# Designing a minibinder for a FAS1-like dehydratase domain

The target is a FAS1-like dehydratase domain-containing protein from Alcaligenaceae, and the sequence here may be just one domain of it. The site combines a strand available for backbone pairing, a neighbouring helical surface and the loops around them.

Target sequence: MSSLLISKWRESFQIEARQLNAYLASVGGGHPVHSSKELAVRAGFKSTPLPGIQIVGAALAVLTRQMAAFPIKLLDVNSNFLHPILPGDEIHLTWLLDPDSVKETRRYIEGQYTAACELDNAIKAATMHIRLRVVVHG

Starting binder, 74 residues: MEVDITVKLKDGTVKRMRFKVKYEDDDEDDFARILSAADDFDFEPGVSVNIRFPGDDVEEVREFLRFLVRLRRR

The structures described here are predictions, and every change in binding is a computational model's assessment of them, with nothing measured. Each mutant makes one replacement in the parent sequence, meaning the best design so far, and is compared with it.

## The loop after helix 1 and the pairing strand

The first mutant is D42E. Binder D42, in the loop after helix 1, lies against target P51, G52, I53 and F81 and hydrogen-bonds to the backbone of G52 and I53. The replacement is predicted to be very harmful, and the model can no longer place the binder reliably. Since the charge is unchanged, reach is the likely issue: an extra methylene would push the carboxylate past the backbone groups at the start of a target helix.

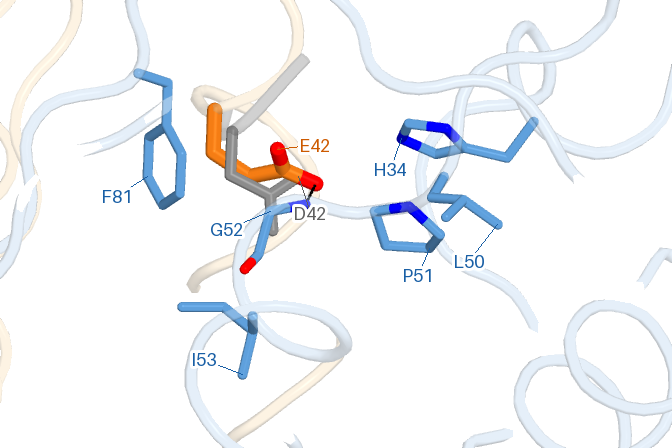
Binder D42E, with the old side chain in gray, the new one in orange and target residues including P51, G52, I53 and F81 in blue. Dashes in these pictures mark polar contacts in a single prediction; the text counts only contacts that most of the models share.

Next door, F43T replaces a binder ring that rests among target H31, V33, H34 and F45. This is predicted to be harmful. No dependable complex emerges, plausibly because threonine is too small and polar to cover this largely aromatic patch.

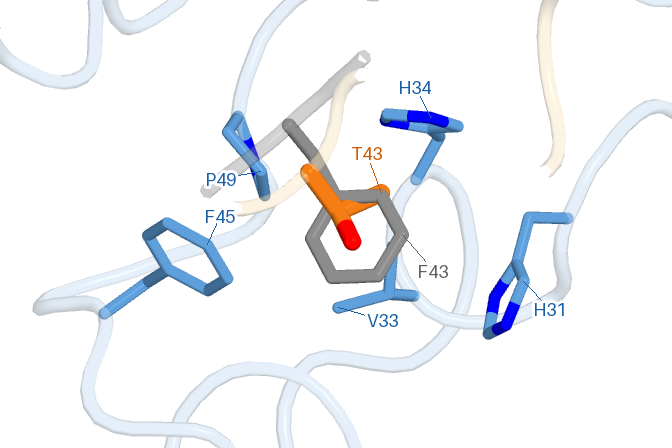
Binder F43T beside target H31, V33, H34 and F45.

I51E changes strand 3 of the binder, where I51 pairs through its backbone with target V77. The prediction is that it is very harmful, and the binding arrangement becomes uncertain. Glutamate has the same backbone groups, so the cause may be the loss of a hydrophobic, strand-favoring side chain that holds them in position.

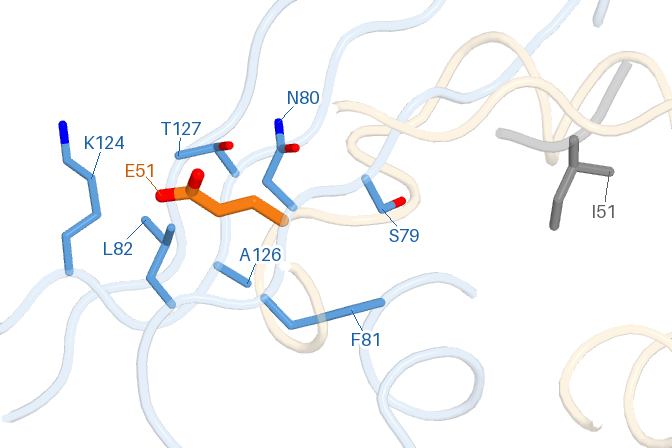
Binder I51E laid onto the parent's bound position, near target S79, N80, F81 and L82.

## The C-terminus and the ends of the strand

R74Q alters the binder's terminal residue, which only grazes target Q19, A22 and S26. It is predicted to be helpful and enters the parent sequence. The glutamine is also loosely engaged, brushing target R18, Q19 and A22, so the contacts do not readily explain the gain. Removing a positive charge near R18 may contribute.

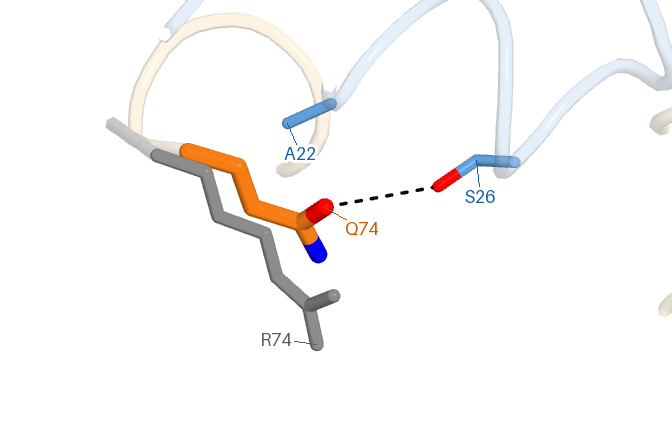
Binder R74Q near target A22 and S26.

At the start of strand 3, G46R adds a long side chain where the binder's glycine makes a backbone hydrogen bond with target F81. A strongly harmful effect is predicted. The model finds no convincing bound arrangement, suggesting that pairing here needs either the small size of glycine or its unusual backbone angles.

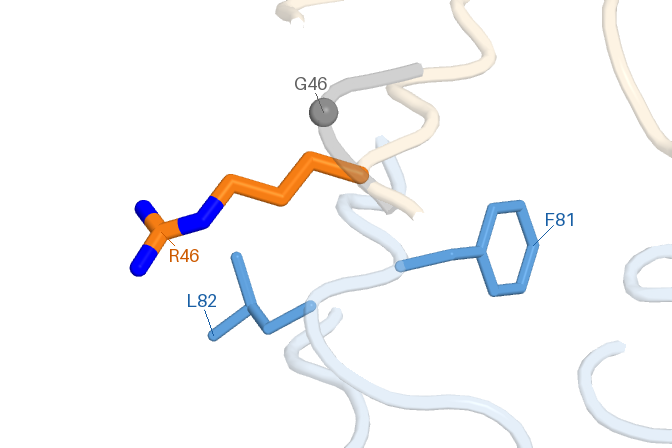
Binder G46R beside target F81 and L82.

D57E lengthens an acidic residue in the binder loop after the strand, in marginal contact with target K73. This mutant is predicted to be harmful. E57 remains just as peripheral. Elsewhere, binder V69 loses contact with target L60, while the gains include a salt bridge from binder R72 to target E11. These mixed shifts give no clear explanation.

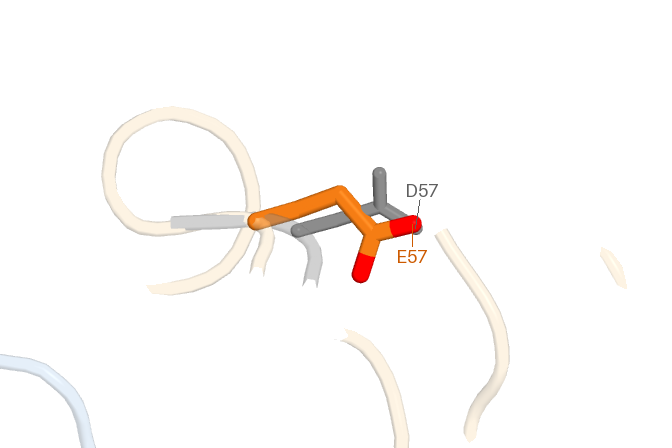
Binder D57E, with no target residue close enough to draw.

## The two helices and their adjoining loops

D39W puts a large ring on helix 1, where binder D39 hydrogen-bonds to target Y23 and touches both Y23 and I53. The change is predicted to be very harmful. Tryptophan contacts target G30 and I53 but gives up the bond to Y23. Binder D42 also loses its packing against I53, and V69 its contact with target L60. Both the missing polar bond and the added bulk could be responsible.

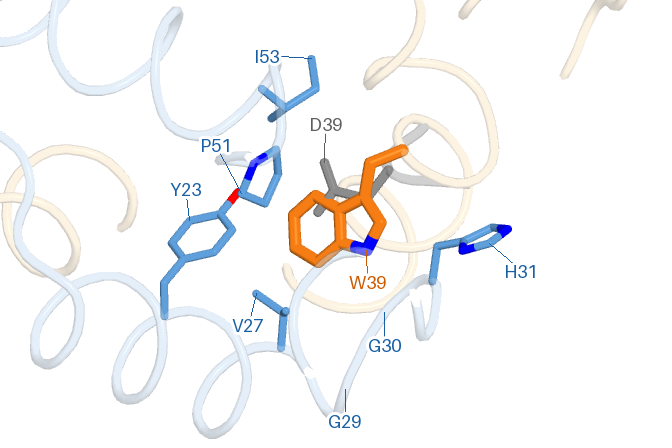
Binder D39W among target Y23, G30, P51 and I53.

On helix 2, R62M replaces a binder arginine that just skims target I72. It is predicted to be harmless but no improvement, so the parent sequence stays. Methionine settles against target P71, while binder V69 loses target L60. The positive charge here appears dispensable.

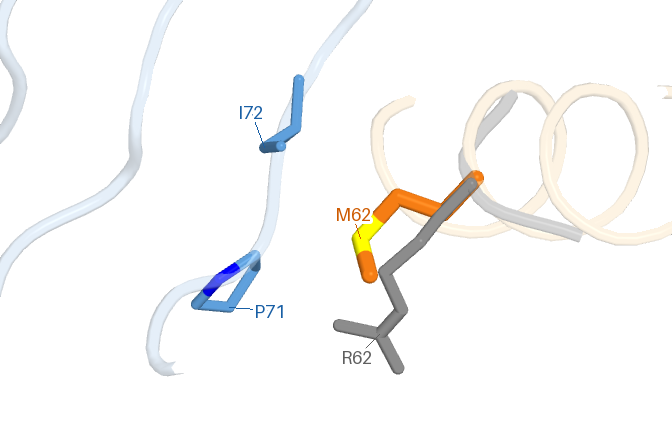
Binder R62M near target P71 and I72.

D42H returns to the binder aspartate that bonds to the backbone of target G52 and I53. Histidine is predicted to be harmful here. It still touches target G52 and F81 but loses those hydrogen bonds, and binder L65 and V69 both lose target L60. Binder D39 picks up a bond to the I53 backbone, perhaps in partial compensation. Together with D42E, this suggests that the site needs a carboxylate held at aspartate's length.

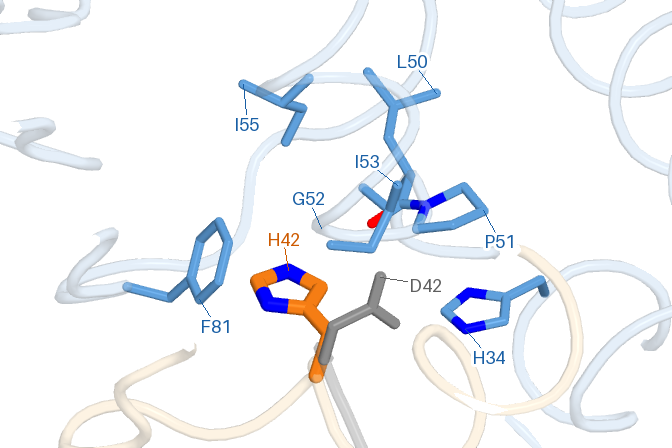
Binder D42H beside target P51, G52, I53 and F81.

Just past strand 3, F53L changes a binder residue that leans on target L74 and pairs with the backbone of L75. The leucine is predicted to be very harmful, leaving no trustworthy model of the complex. Hydrophobicity alone seems insufficient, and the larger, flat ring may be what braces this end of the strand.

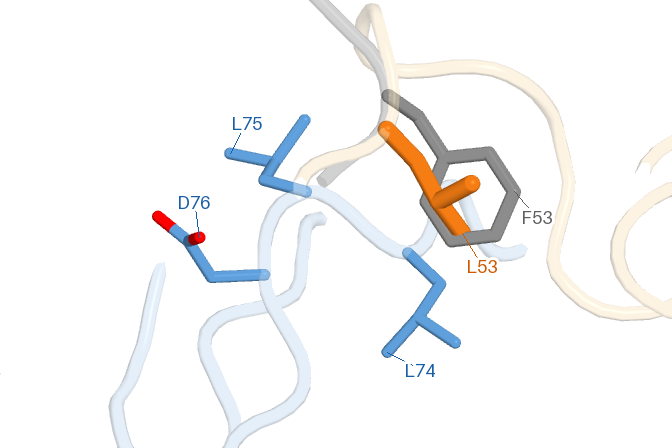
Binder F53L beside target L74, L75 and D76.

L65Y enlarges a helix 2 residue of the binder that sits against target L60. It comes out as very harmful in the prediction. Yet tyrosine touches target L60, T64 and L74, and hydrogen-bonds to T64 and the L60 backbone. Binder D56 also gains a salt bridge to target K73, while V69 loses L60. The ring may disturb how the helix seats, a reminder that extra contacts need not mean a better fit.

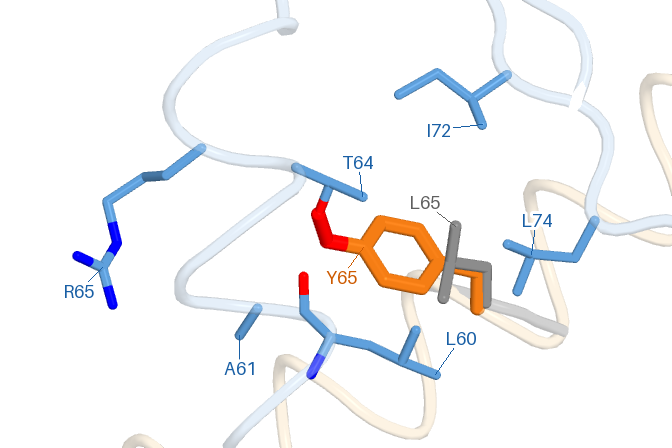
Binder L65Y among target L60, T64 and L74.

Back on helix 1, A38Q replaces a binder methyl group that meets target I53. This is predicted to be very harmful, with the binder's placement left unresolved. There is probably too little room for a long polar side chain at this close hydrophobic contact.

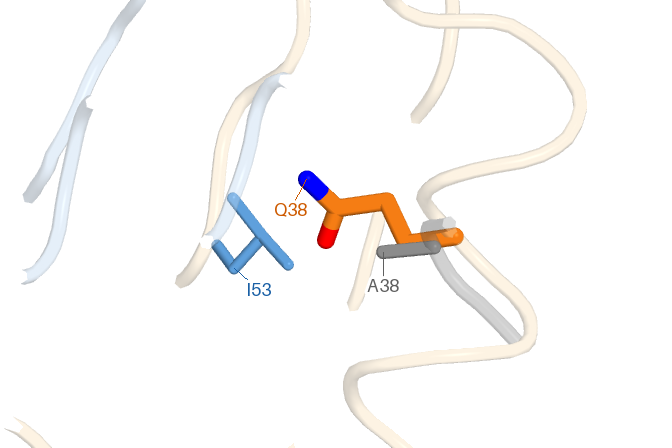
Binder A38Q beside target I53.

R72S shortens a side chain near the end of helix 2. Binder R72 touches target A58, bonds through its backbone to Q19 and lies near the positively charged target R65. The replacement is predicted to be very helpful and joins R74Q in the parent sequence. Serine nestles against target Q54, G57 and A58 and hydrogen-bonds to the Q54 backbone. Binder L71 now reaches target S26, and the backbones of binder R73 and F53 bond to target Q19 and K73, respectively. Less charge repulsion and a closer fit probably both contribute.

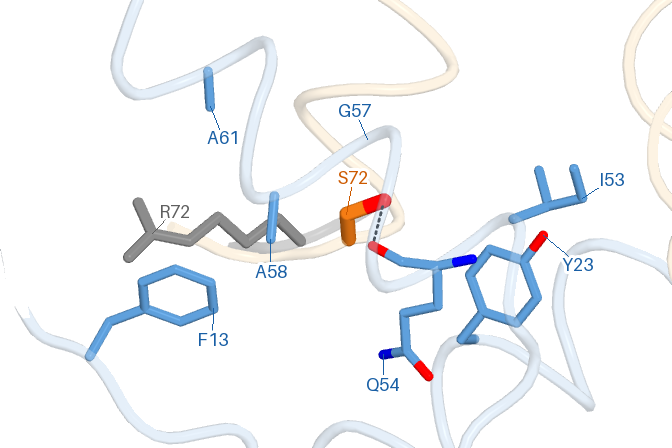
Binder R72S among target Q54, G57 and A58.

D39T revisits the binder aspartate that touches target Y23 and I53, bonds to Y23 and, in this parent, bonds through its backbone to H34. Threonine is predicted to be helpful and is carried forward. It keeps those hydrogen bonds and fits against target Y23, G30 and P51. Binder S36 gains contact with target V27 and a bond to the G29 backbone, although D42 loses a bond to target H34 and its packing against I53. Set beside D39W, this suggests a preference for a compact residue that can still bond to Y23, with no need for a charge.

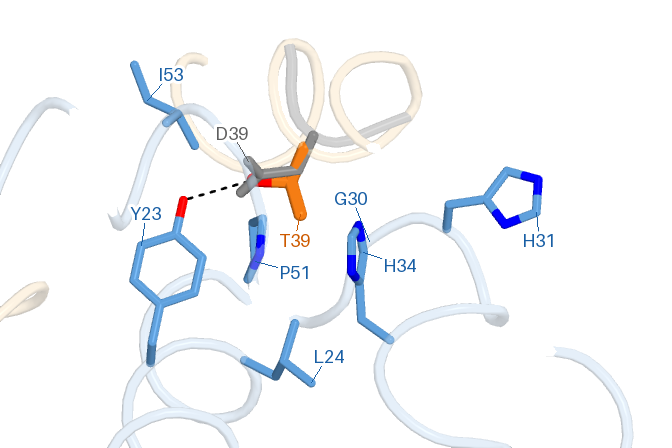
Binder D39T among target Y23, G30, H34 and P51.

D40N removes the charge from the next binder residue, which hydrogen-bonds to the backbone of target H31. The predicted effect is neutral, and the replacement is not kept. Asparagine preserves the bond and adds contact with target G30, with small shifts around binder T39 and D42. An amide apparently serves as well as the acid.

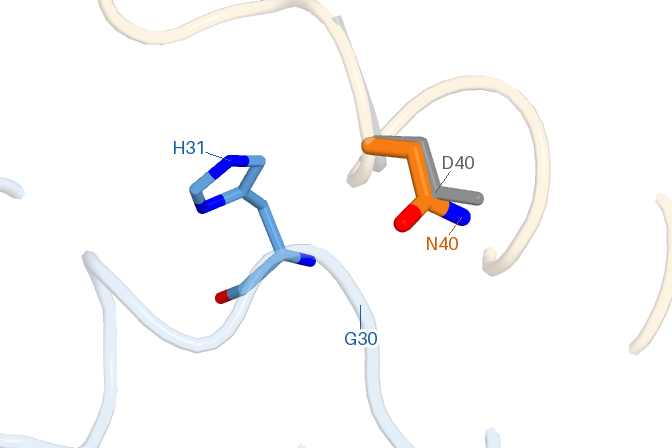
Binder D40N beside target G30 and H31.

## An outlying loop and the nonpolar contacts

K10P affects a binder loop residue with no persistent contact with the target. Proline is predicted to be harmless, without benefit, and the parent sequence is unchanged. P10 also stays clear of the target, and the contacts gained and lost around binder residues 38 to 47 seem to cancel out.

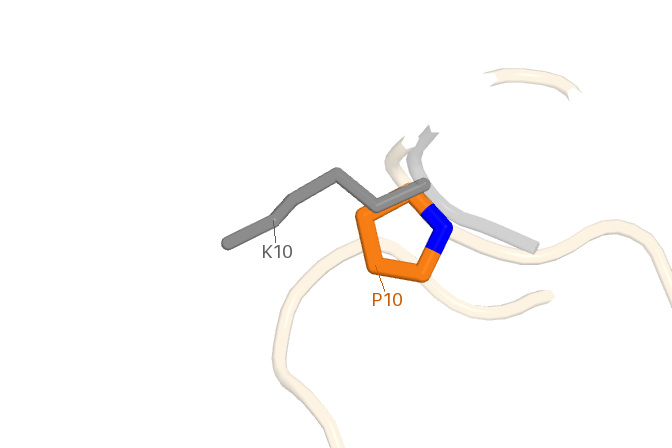
Binder K10P, with no target residue near enough to show.

In helix 1, A32K replaces a binder alanine that touches target V27. Predicted binding is about the same, so alanine stays. Lysine maintains the V27 contact, although binder S36 loses its own. Unlike position 38, this spot seems to have room for a long side chain, perhaps with its charged tip in solvent.

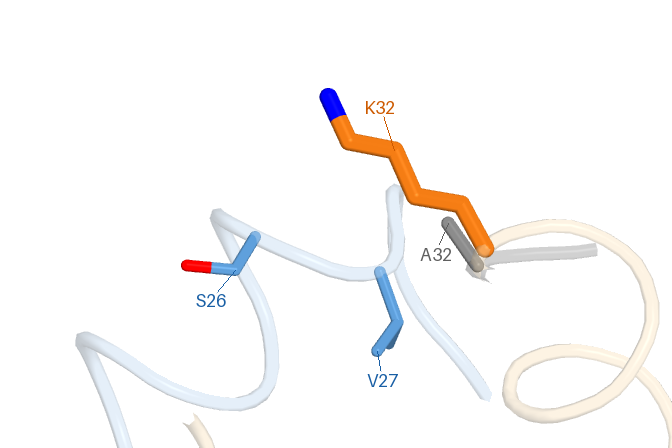
Binder A32K near target S26 and V27.

V47T introduces a hydroxyl into strand 3, where binder V47 pairs with the backbone of target F81. This too is predicted to be neutral and is not adopted. Threonine retains the pairing and also rests against F81. Both side chains are β-branched and suit a strand, which may explain the tolerance.

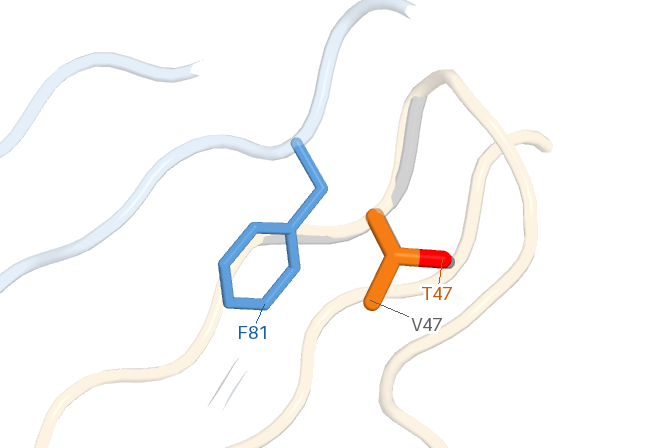
Binder V47T beside target F81.

V69R places a charge on helix 2, where binder V69 contacts target L60 and A61. The mutant is predicted to be harmful. Arginine keeps only A61, and binder L65 loses L60 as well. A long, charged side chain likely suits this nonpolar surface less well than a compact valine.

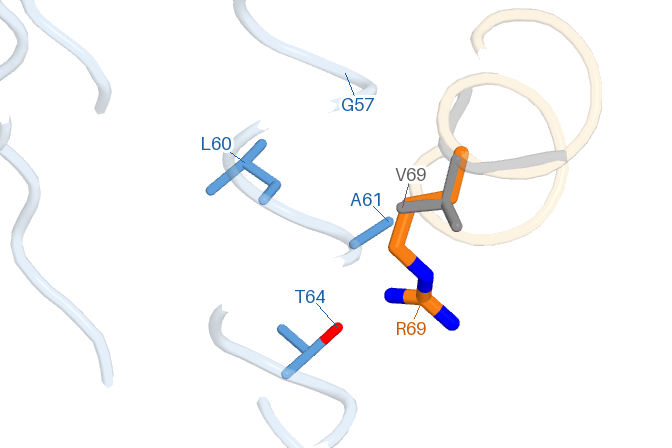
Binder V69R near target G57, L60, A61 and T64.

## The whole interface

The best design carries R74Q, R72S and D39T. It is predicted to bind far better than the starting design, and its interface is modelled with confidence.

Final sequence: MEVDITVKLKDGTVKRMRFKVKYEDDDEDDFARILSAATDFDFEPGVSVNIRFPGDDVEEVREFLRFLVRLSRQ

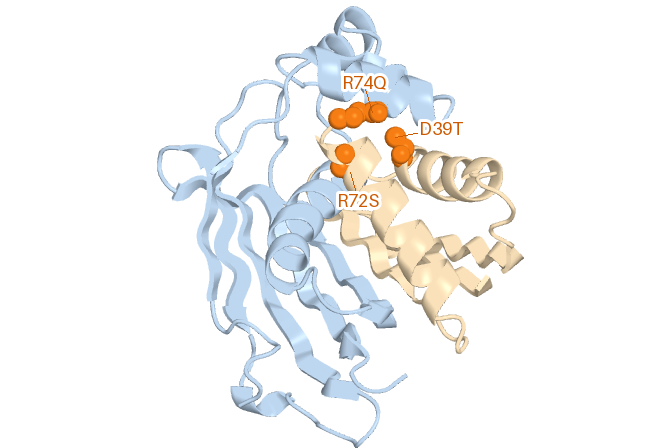
The final complex, with the target in pale blue, the binder in pale orange and the side chains that differ from the start as orange spheres.

The predictions favor a binder whose residues 46 to 53 pair along the target strand from L75 to F81. That segment does best with glycine at 46, a hydrophobic isoleucine at 51 and an aromatic ring at 53, while 47 accepts valine or threonine. In the preceding loop, they favor aspartate at 42 against the backbone of target G52 and I53, and phenylalanine at 43 in the patch around target H34 and F45.

On the binder's helices, the preference is for a close fit: alanine at 38, a compact hydrogen-bonding threonine at 39, and aliphatic L65 and V69 over target L60. Serine at 72 and glutamine at 74 both do better than arginine. Positions 10, 32, 40 and 62 each tolerate the one replacement tried. The predictions argue against added bulk at 38, 39, 42, 46 and 65, against losing the rings at 43 and 53, and against a negative charge at 51 or a long positive side chain at 69 or 72.